# A minibinder against an SseB-like protein

The target is a type III secretion system SseB-like protein from Actinomycetes: MTDHDTFPTTLLPMDQMPPVRSQHDLQRTWSLLLSPLGFASPQLWMLALKDDRIVLPVNITDLPLEPVPSDLELFQSVIARTCPTDGGRHEVALLFARPGAGPRTAGDRAWARALADLSPTRPVHLANDHEVTVVAPDDLGATG

The starting binder has 71 residues: SNYERLNAFELRITVENPPEKVELTNAEVFAFLRRAVAQGLDAEVALIRLTRELYAQHVDAFLLIDMRRRP

The site centres on a target strand, L56 to T61, which pairs with the binder's third strand. On one side lie the target's L11, M14 and L33; on the other, a target helix presents L74, S77, V78 and R81. All structures, and every judgment of whether a substitution helps or harms binding, are computed rather than measured. Each mutant is compared with the parent sequence, the best design up to that point.

## The paired strand and its entry loop

The first mutant combines R5→V with I65→P and ranks far worse. In the parent, R5 in helix 1 rests against target L74, while I65 contacts target L56 and V58 and makes backbone hydrogen bonds with P57 and N59. The mutant cannot be placed reliably on the target. Proline lacks the amide hydrogen needed for strand pairing, so it is the likelier culprit, though the two substitutions are not separated.

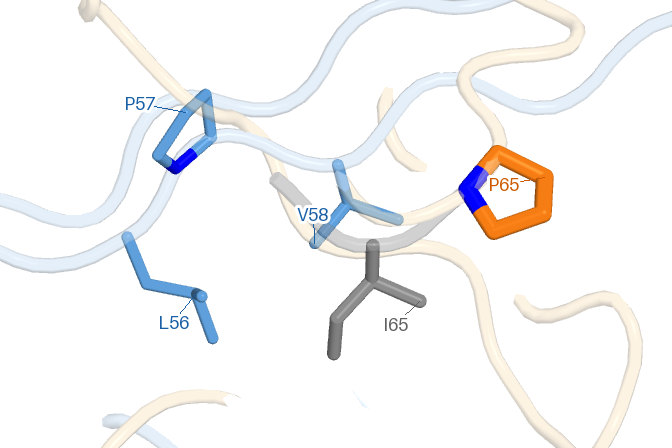
I65→P overlaid on the parent's pose, with the old side chain gray, the new one orange and target L56, P57 and V58 blue. Throughout, dashed lines are the polar contacts of just the one model drawn; a bond that most other predictions lack is treated as absent in the text.

With V59→P and A61→S, the design ranks far better, and both substitutions enter the parent sequence. They sit in the loop leading into strand 3. P59 grazes target D15, where valine had no consistent contact, and S61 keeps alanine's backbone hydrogen bond to target M14. These contacts hardly explain so large a gain; perhaps the loop holds its bound shape more readily.

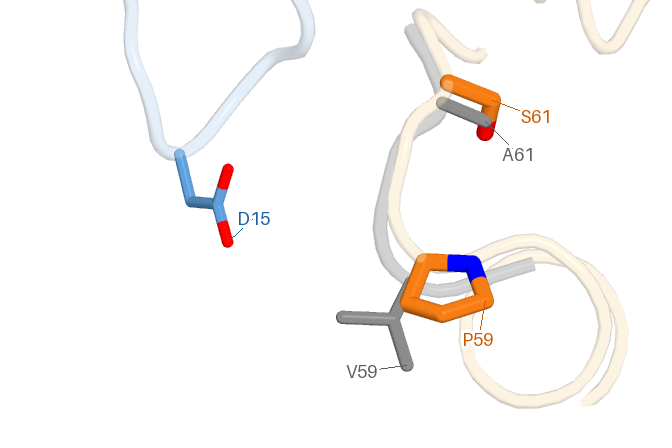
V59→P and A61→S, shown with target D15.

## Charged residues facing the target helix

Pairing E44→D with R69→L gives a mutant expected to be a much weaker binder. In helix 3, the shorter aspartate keeps the salt bridge to target R81 but no longer reaches S77. At the end of strand 3, R69 had a backbone hydrogen bond to target T61, a salt bridge to D71 and packing along D62 to P64; leucine only brushes T61, D71 and L74. New contacts elsewhere, including binder F9 against target F75, evidently do not compensate, and either substitution could be responsible.

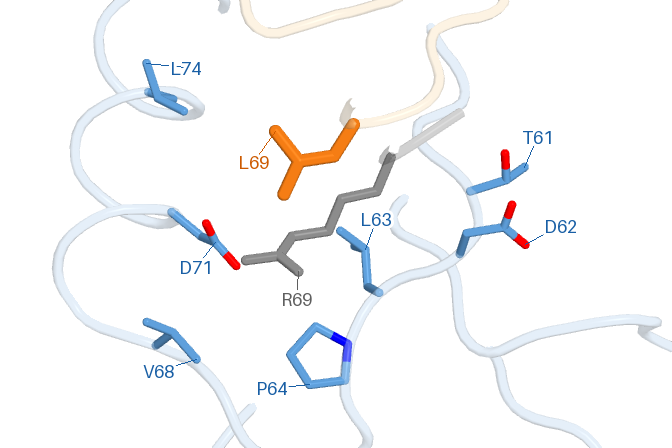
R69→L among target T61, D62, L63, P64, D71 and L74.

E44→K together with D66→T ranks far worse. Lysine retains the hydrogen bond to target S77 but puts a positive charge beside R81, which also loses its salt bridge to binder D42. Position 66, in strand 3, only skims target N59 before and after. Charge repulsion is therefore the more plausible cause, although lysine is not tested alone.

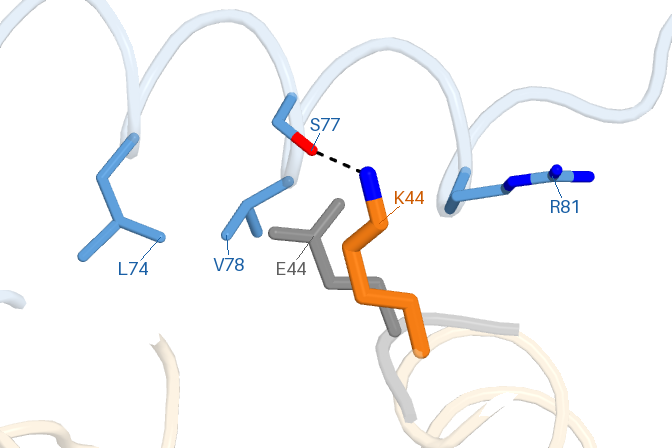
E44→K beside target L74, S77, V78 and R81.

## The rim and the scaffold behind it

F30→R, in the binder's second helix, ranks worse. Neither side chain holds a contact with the target, and the interface even gains a salt bridge from binder R5 to target E73. The contacts do not explain the drop; replacing an aromatic ring with a charge may disturb the binder's own packing.

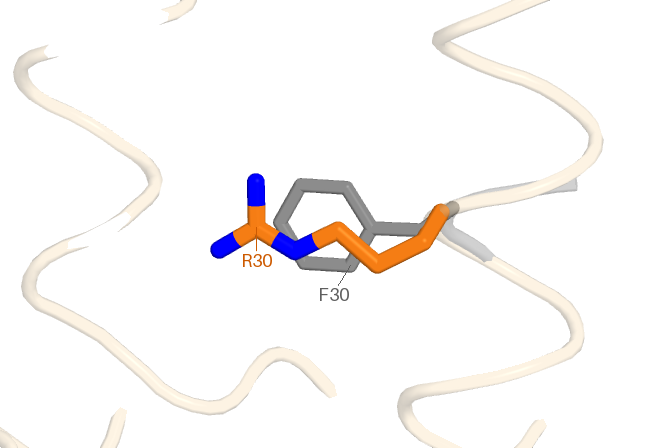
F30→R, with no target residue near enough to draw.

N2→S leaves the ranking about where it was, and the parent stands. The asparagine, at the start of helix 1, has only glancing contact with target S77 and R81. Serine gives that up, apparently at little cost.

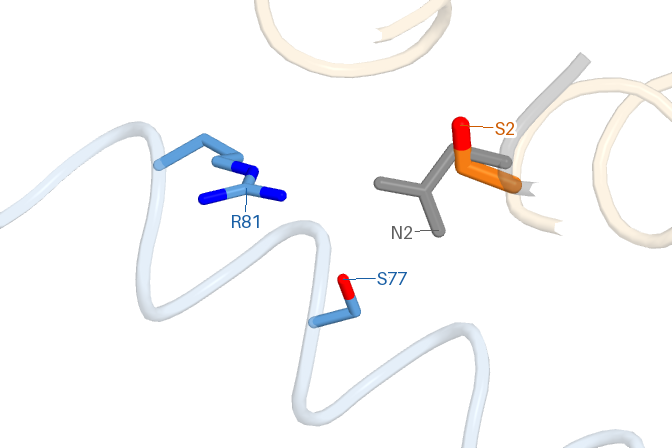
N2→S near target S77 and R81.

The K21→T mutant ranks about level with the parent and is not kept. This position in strand 2 makes no lasting contact with the target as either residue, which fits its indifference to losing the charge.

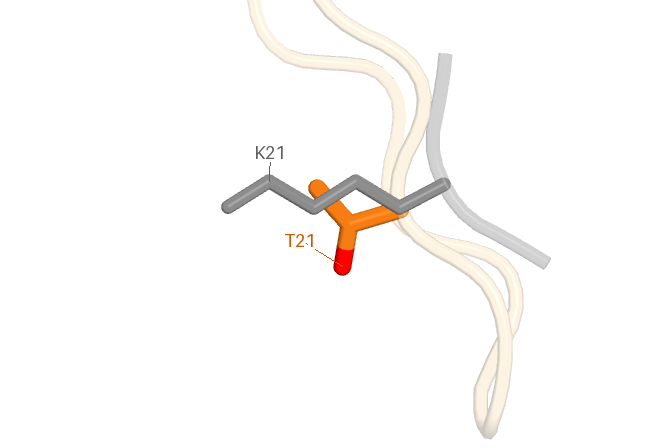
K21→T, with no target residue within drawing distance.

## Helix 3 opposite target R81

E44→I is expected to make a stronger binder, and it is carried forward. Glutamate's hydrogen bond to target S77 and salt bridge to R81 disappear, but isoleucine still lies against both residues and adds V78. Binder I48 also gains target T82, and binder Y55 forms a hydrogen bond to the backbone of target D15. Nonpolar packing seems worth more here than the ion pair, which must compete with water. The earlier aspartate and lysine gained no such contact with V78.

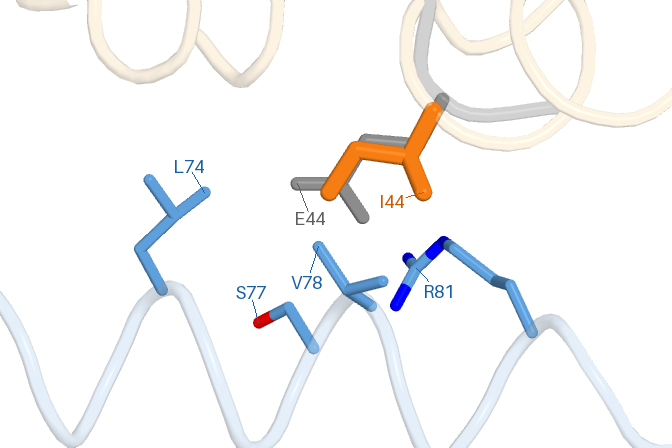
E44→I facing target L74, S77, V78 and R81.

## From the entry loop along strand 3

S61→A, which restores the starting residue, ranks far worse. The backbone hydrogen bond to target M14 fades to a marginal contact, and binder Y55 and F62 lose their links to target D15 and M17, respectively. Serine thus matters in this parent, while P59 remains untested alone. Because alanine made the same backbone bond in the starting design, serine probably acts indirectly, perhaps by shaping the proline-containing loop.

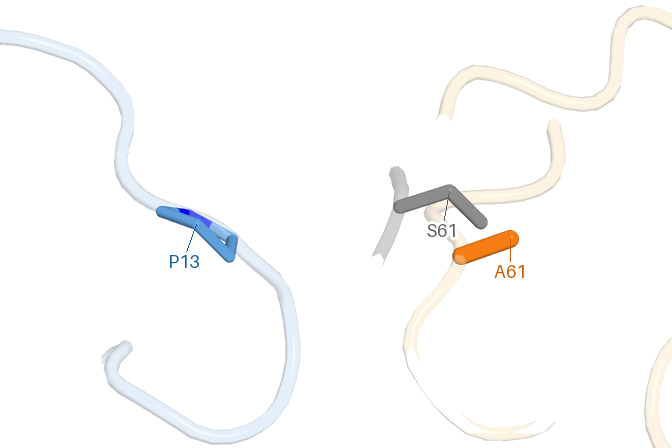
S61→A next to target P13.

A mutant carrying R5→L and L64→E is predicted to bind much more weakly. In this parent, R5 hydrogen-bonds to target S77 and the E73 backbone and leans on L74; leucine merely grazes L74 and V78. Binder L64 covers target W45, P57 and V58, whereas glutamate loses V58 and brings a charge to a nonpolar patch. Both changes look costly, and their shares cannot be told apart.

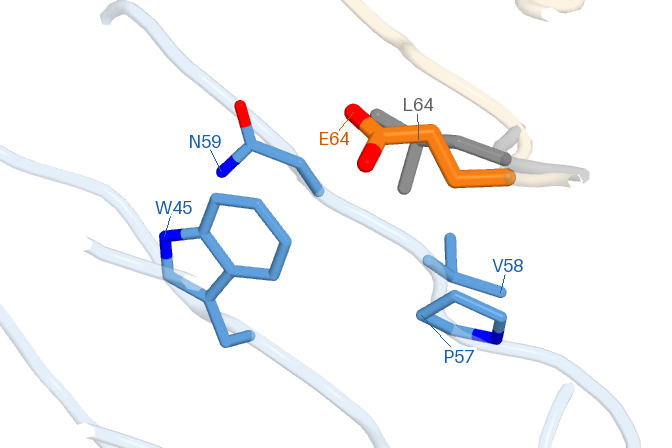
L64→E by target W45, P57, V58 and N59.

L63→K in the binder ranks far worse. The leucine makes only light contact with target M14, L56 and P57, yet lysine leaves no dependable model of the complex. A charge is probably hard to accommodate among these nonpolar neighbours, and the leucine may also support the binder's fold.

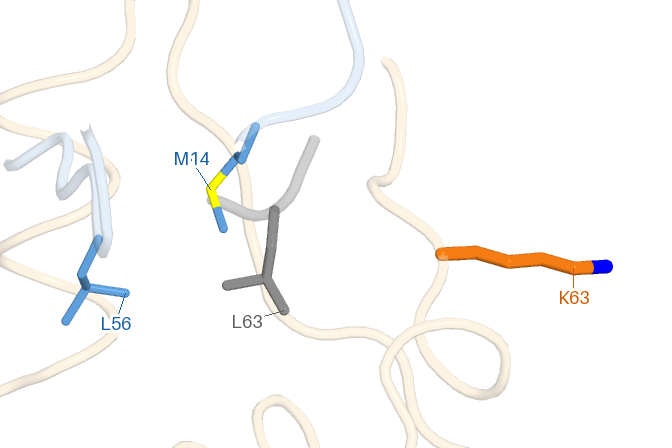
Binder L63→K superimposed on the parent's pose, with target M14 and L56.

I65→Y also falls far below the parent. Isoleucine fits against target L56 and V58 in the middle of the paired strand, and with tyrosine the binding mode becomes uncertain. Unlike proline, tyrosine can make both backbone bonds, so its bulk is the likely problem. The position appears to need both an ordinary backbone and a compact side chain.

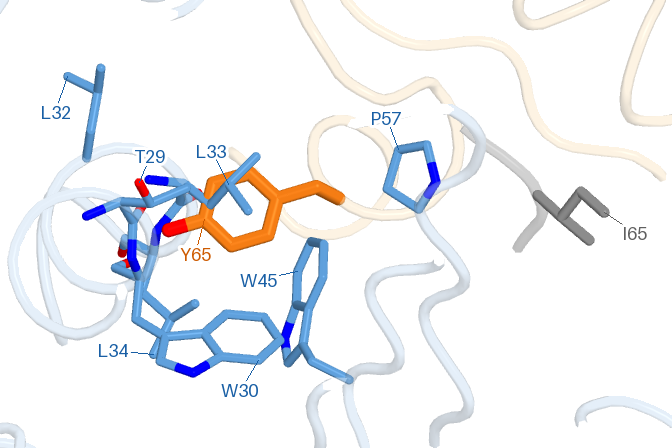
I65→Y laid onto the parent's pose, with target residues including W30, L33, W45 and P57.

With M67→F, the design is expected to be a much weaker binder. Phenylalanine preserves the packing against target V58 and I60 and the backbone pairing with N59 and T61. The losses lie elsewhere: binder R69 leaves target L63 and P64, and binder Y55 loses its bond to target D15. A rigid ring may shift the binder where flexible methionine adapts, though the local contacts show no defect.

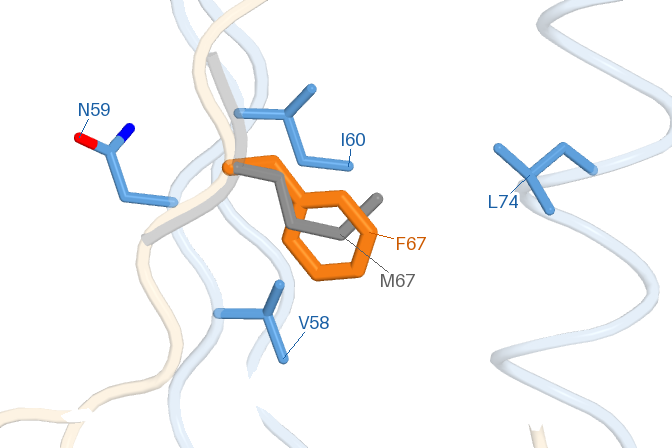
M67→F alongside target V58, N59, I60 and L74.

## Helix 3 near target T82 and P84

R52→V makes no appreciable difference to the ranking, so arginine stays. It only just reaches target T82 and P84, and valine holds neither, suggesting that this side chain adds little to the interface.

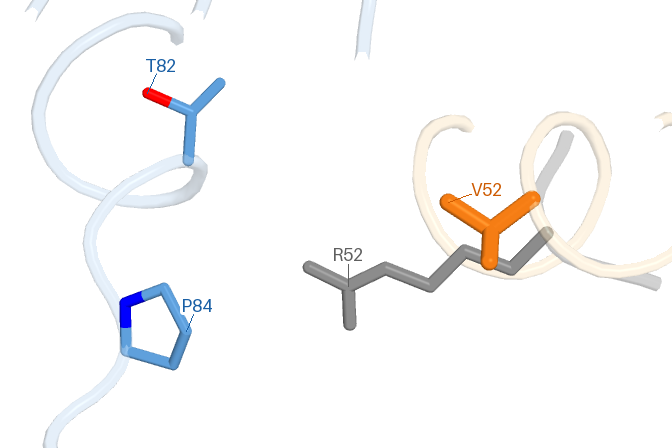
R52→V near target T82 and P84.

At the same position, R52→P ranks far worse. No convincing bound arrangement emerges. Since valine shed the same faint contacts harmlessly, the likely cause is proline breaking the backbone hydrogen bonding of helix 3, which carries the binder's I44, I48 and Y55.

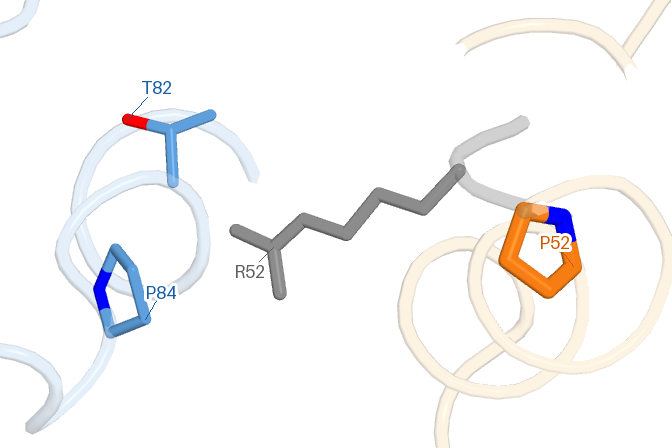
R52→P overlaid on the parent's pose, with target T82 and P84.

## The nonpolar surface around target M14 and L56

F62→L yields a far weaker predicted binder. At the start of strand 3, the phenylalanine nestles among target L11, M14, M17, L33 and P57; leucine retains only L11. Binder D60 also ends up near the like-charged target D15. Hydrophobicity alone seems insufficient here, as the pocket apparently needs the reach and breadth of the ring.

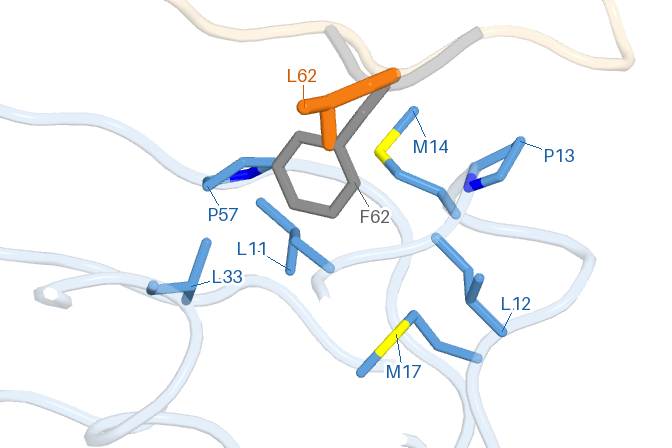
F62→L amid target L11, M14, M17, L33 and P57.

T51→A, in helix 3, ranks better and joins the parent sequence. Threonine lay against target L56, which alanine scarcely reaches, but binder L63 now packs there. Removing a branched, partly polar side chain may let the two leucines settle together.

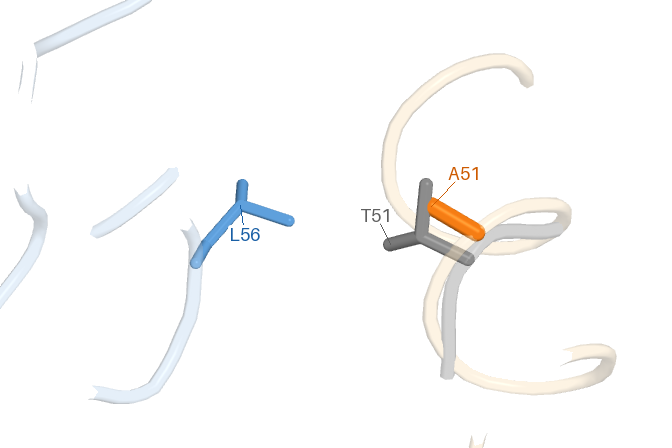
T51→A beside target L56.

## The interface as a whole

The best design carries E44→I, T51→A, V59→P and A61→S. It ranks far better than the start, and its interface is predicted with confidence.

Its sequence is: SNYERLNAFELRITVENPPEKVELTNAEVFAFLRRAVAQGLDAIVALIRLARELYAQHPDSFLLIDMRRRP

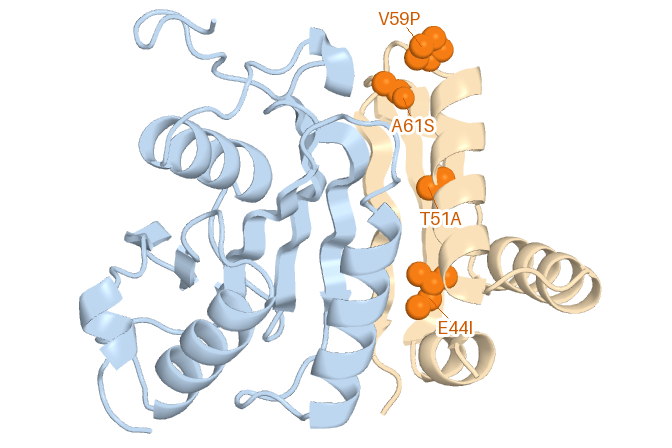
The final complex, with the target pale blue, the binder pale orange and side chains that differ from the start as orange spheres.

The predictions favor a binder strand that pairs with target P57, N59 and T61 through positions 65, 67 and 69. Its preferred side chains are closely fitted and mostly nonpolar: an aromatic ring at 62, leucine at 63, compact isoleucine at 65 and flexible methionine at 67. Leucine at 64 and arginines at 5 and 69 also look worth keeping, although that evidence comes from double mutants.

In the entry loop, the models prefer serine at 61, alongside proline at 59. In helix 3 they favor a branched hydrophobic residue at 44, against target V78 and R81, and a small one at 51, near target L56. Binder positions 2, 21 and 52 allow some variation. The predictions argue against proline within helix 3 or the paired strand, new rings at 65 or 67, and a charge replacing the nonpolar residue at 30 or 63. A charge at 64 and a positive residue facing target R81 are probably best avoided too.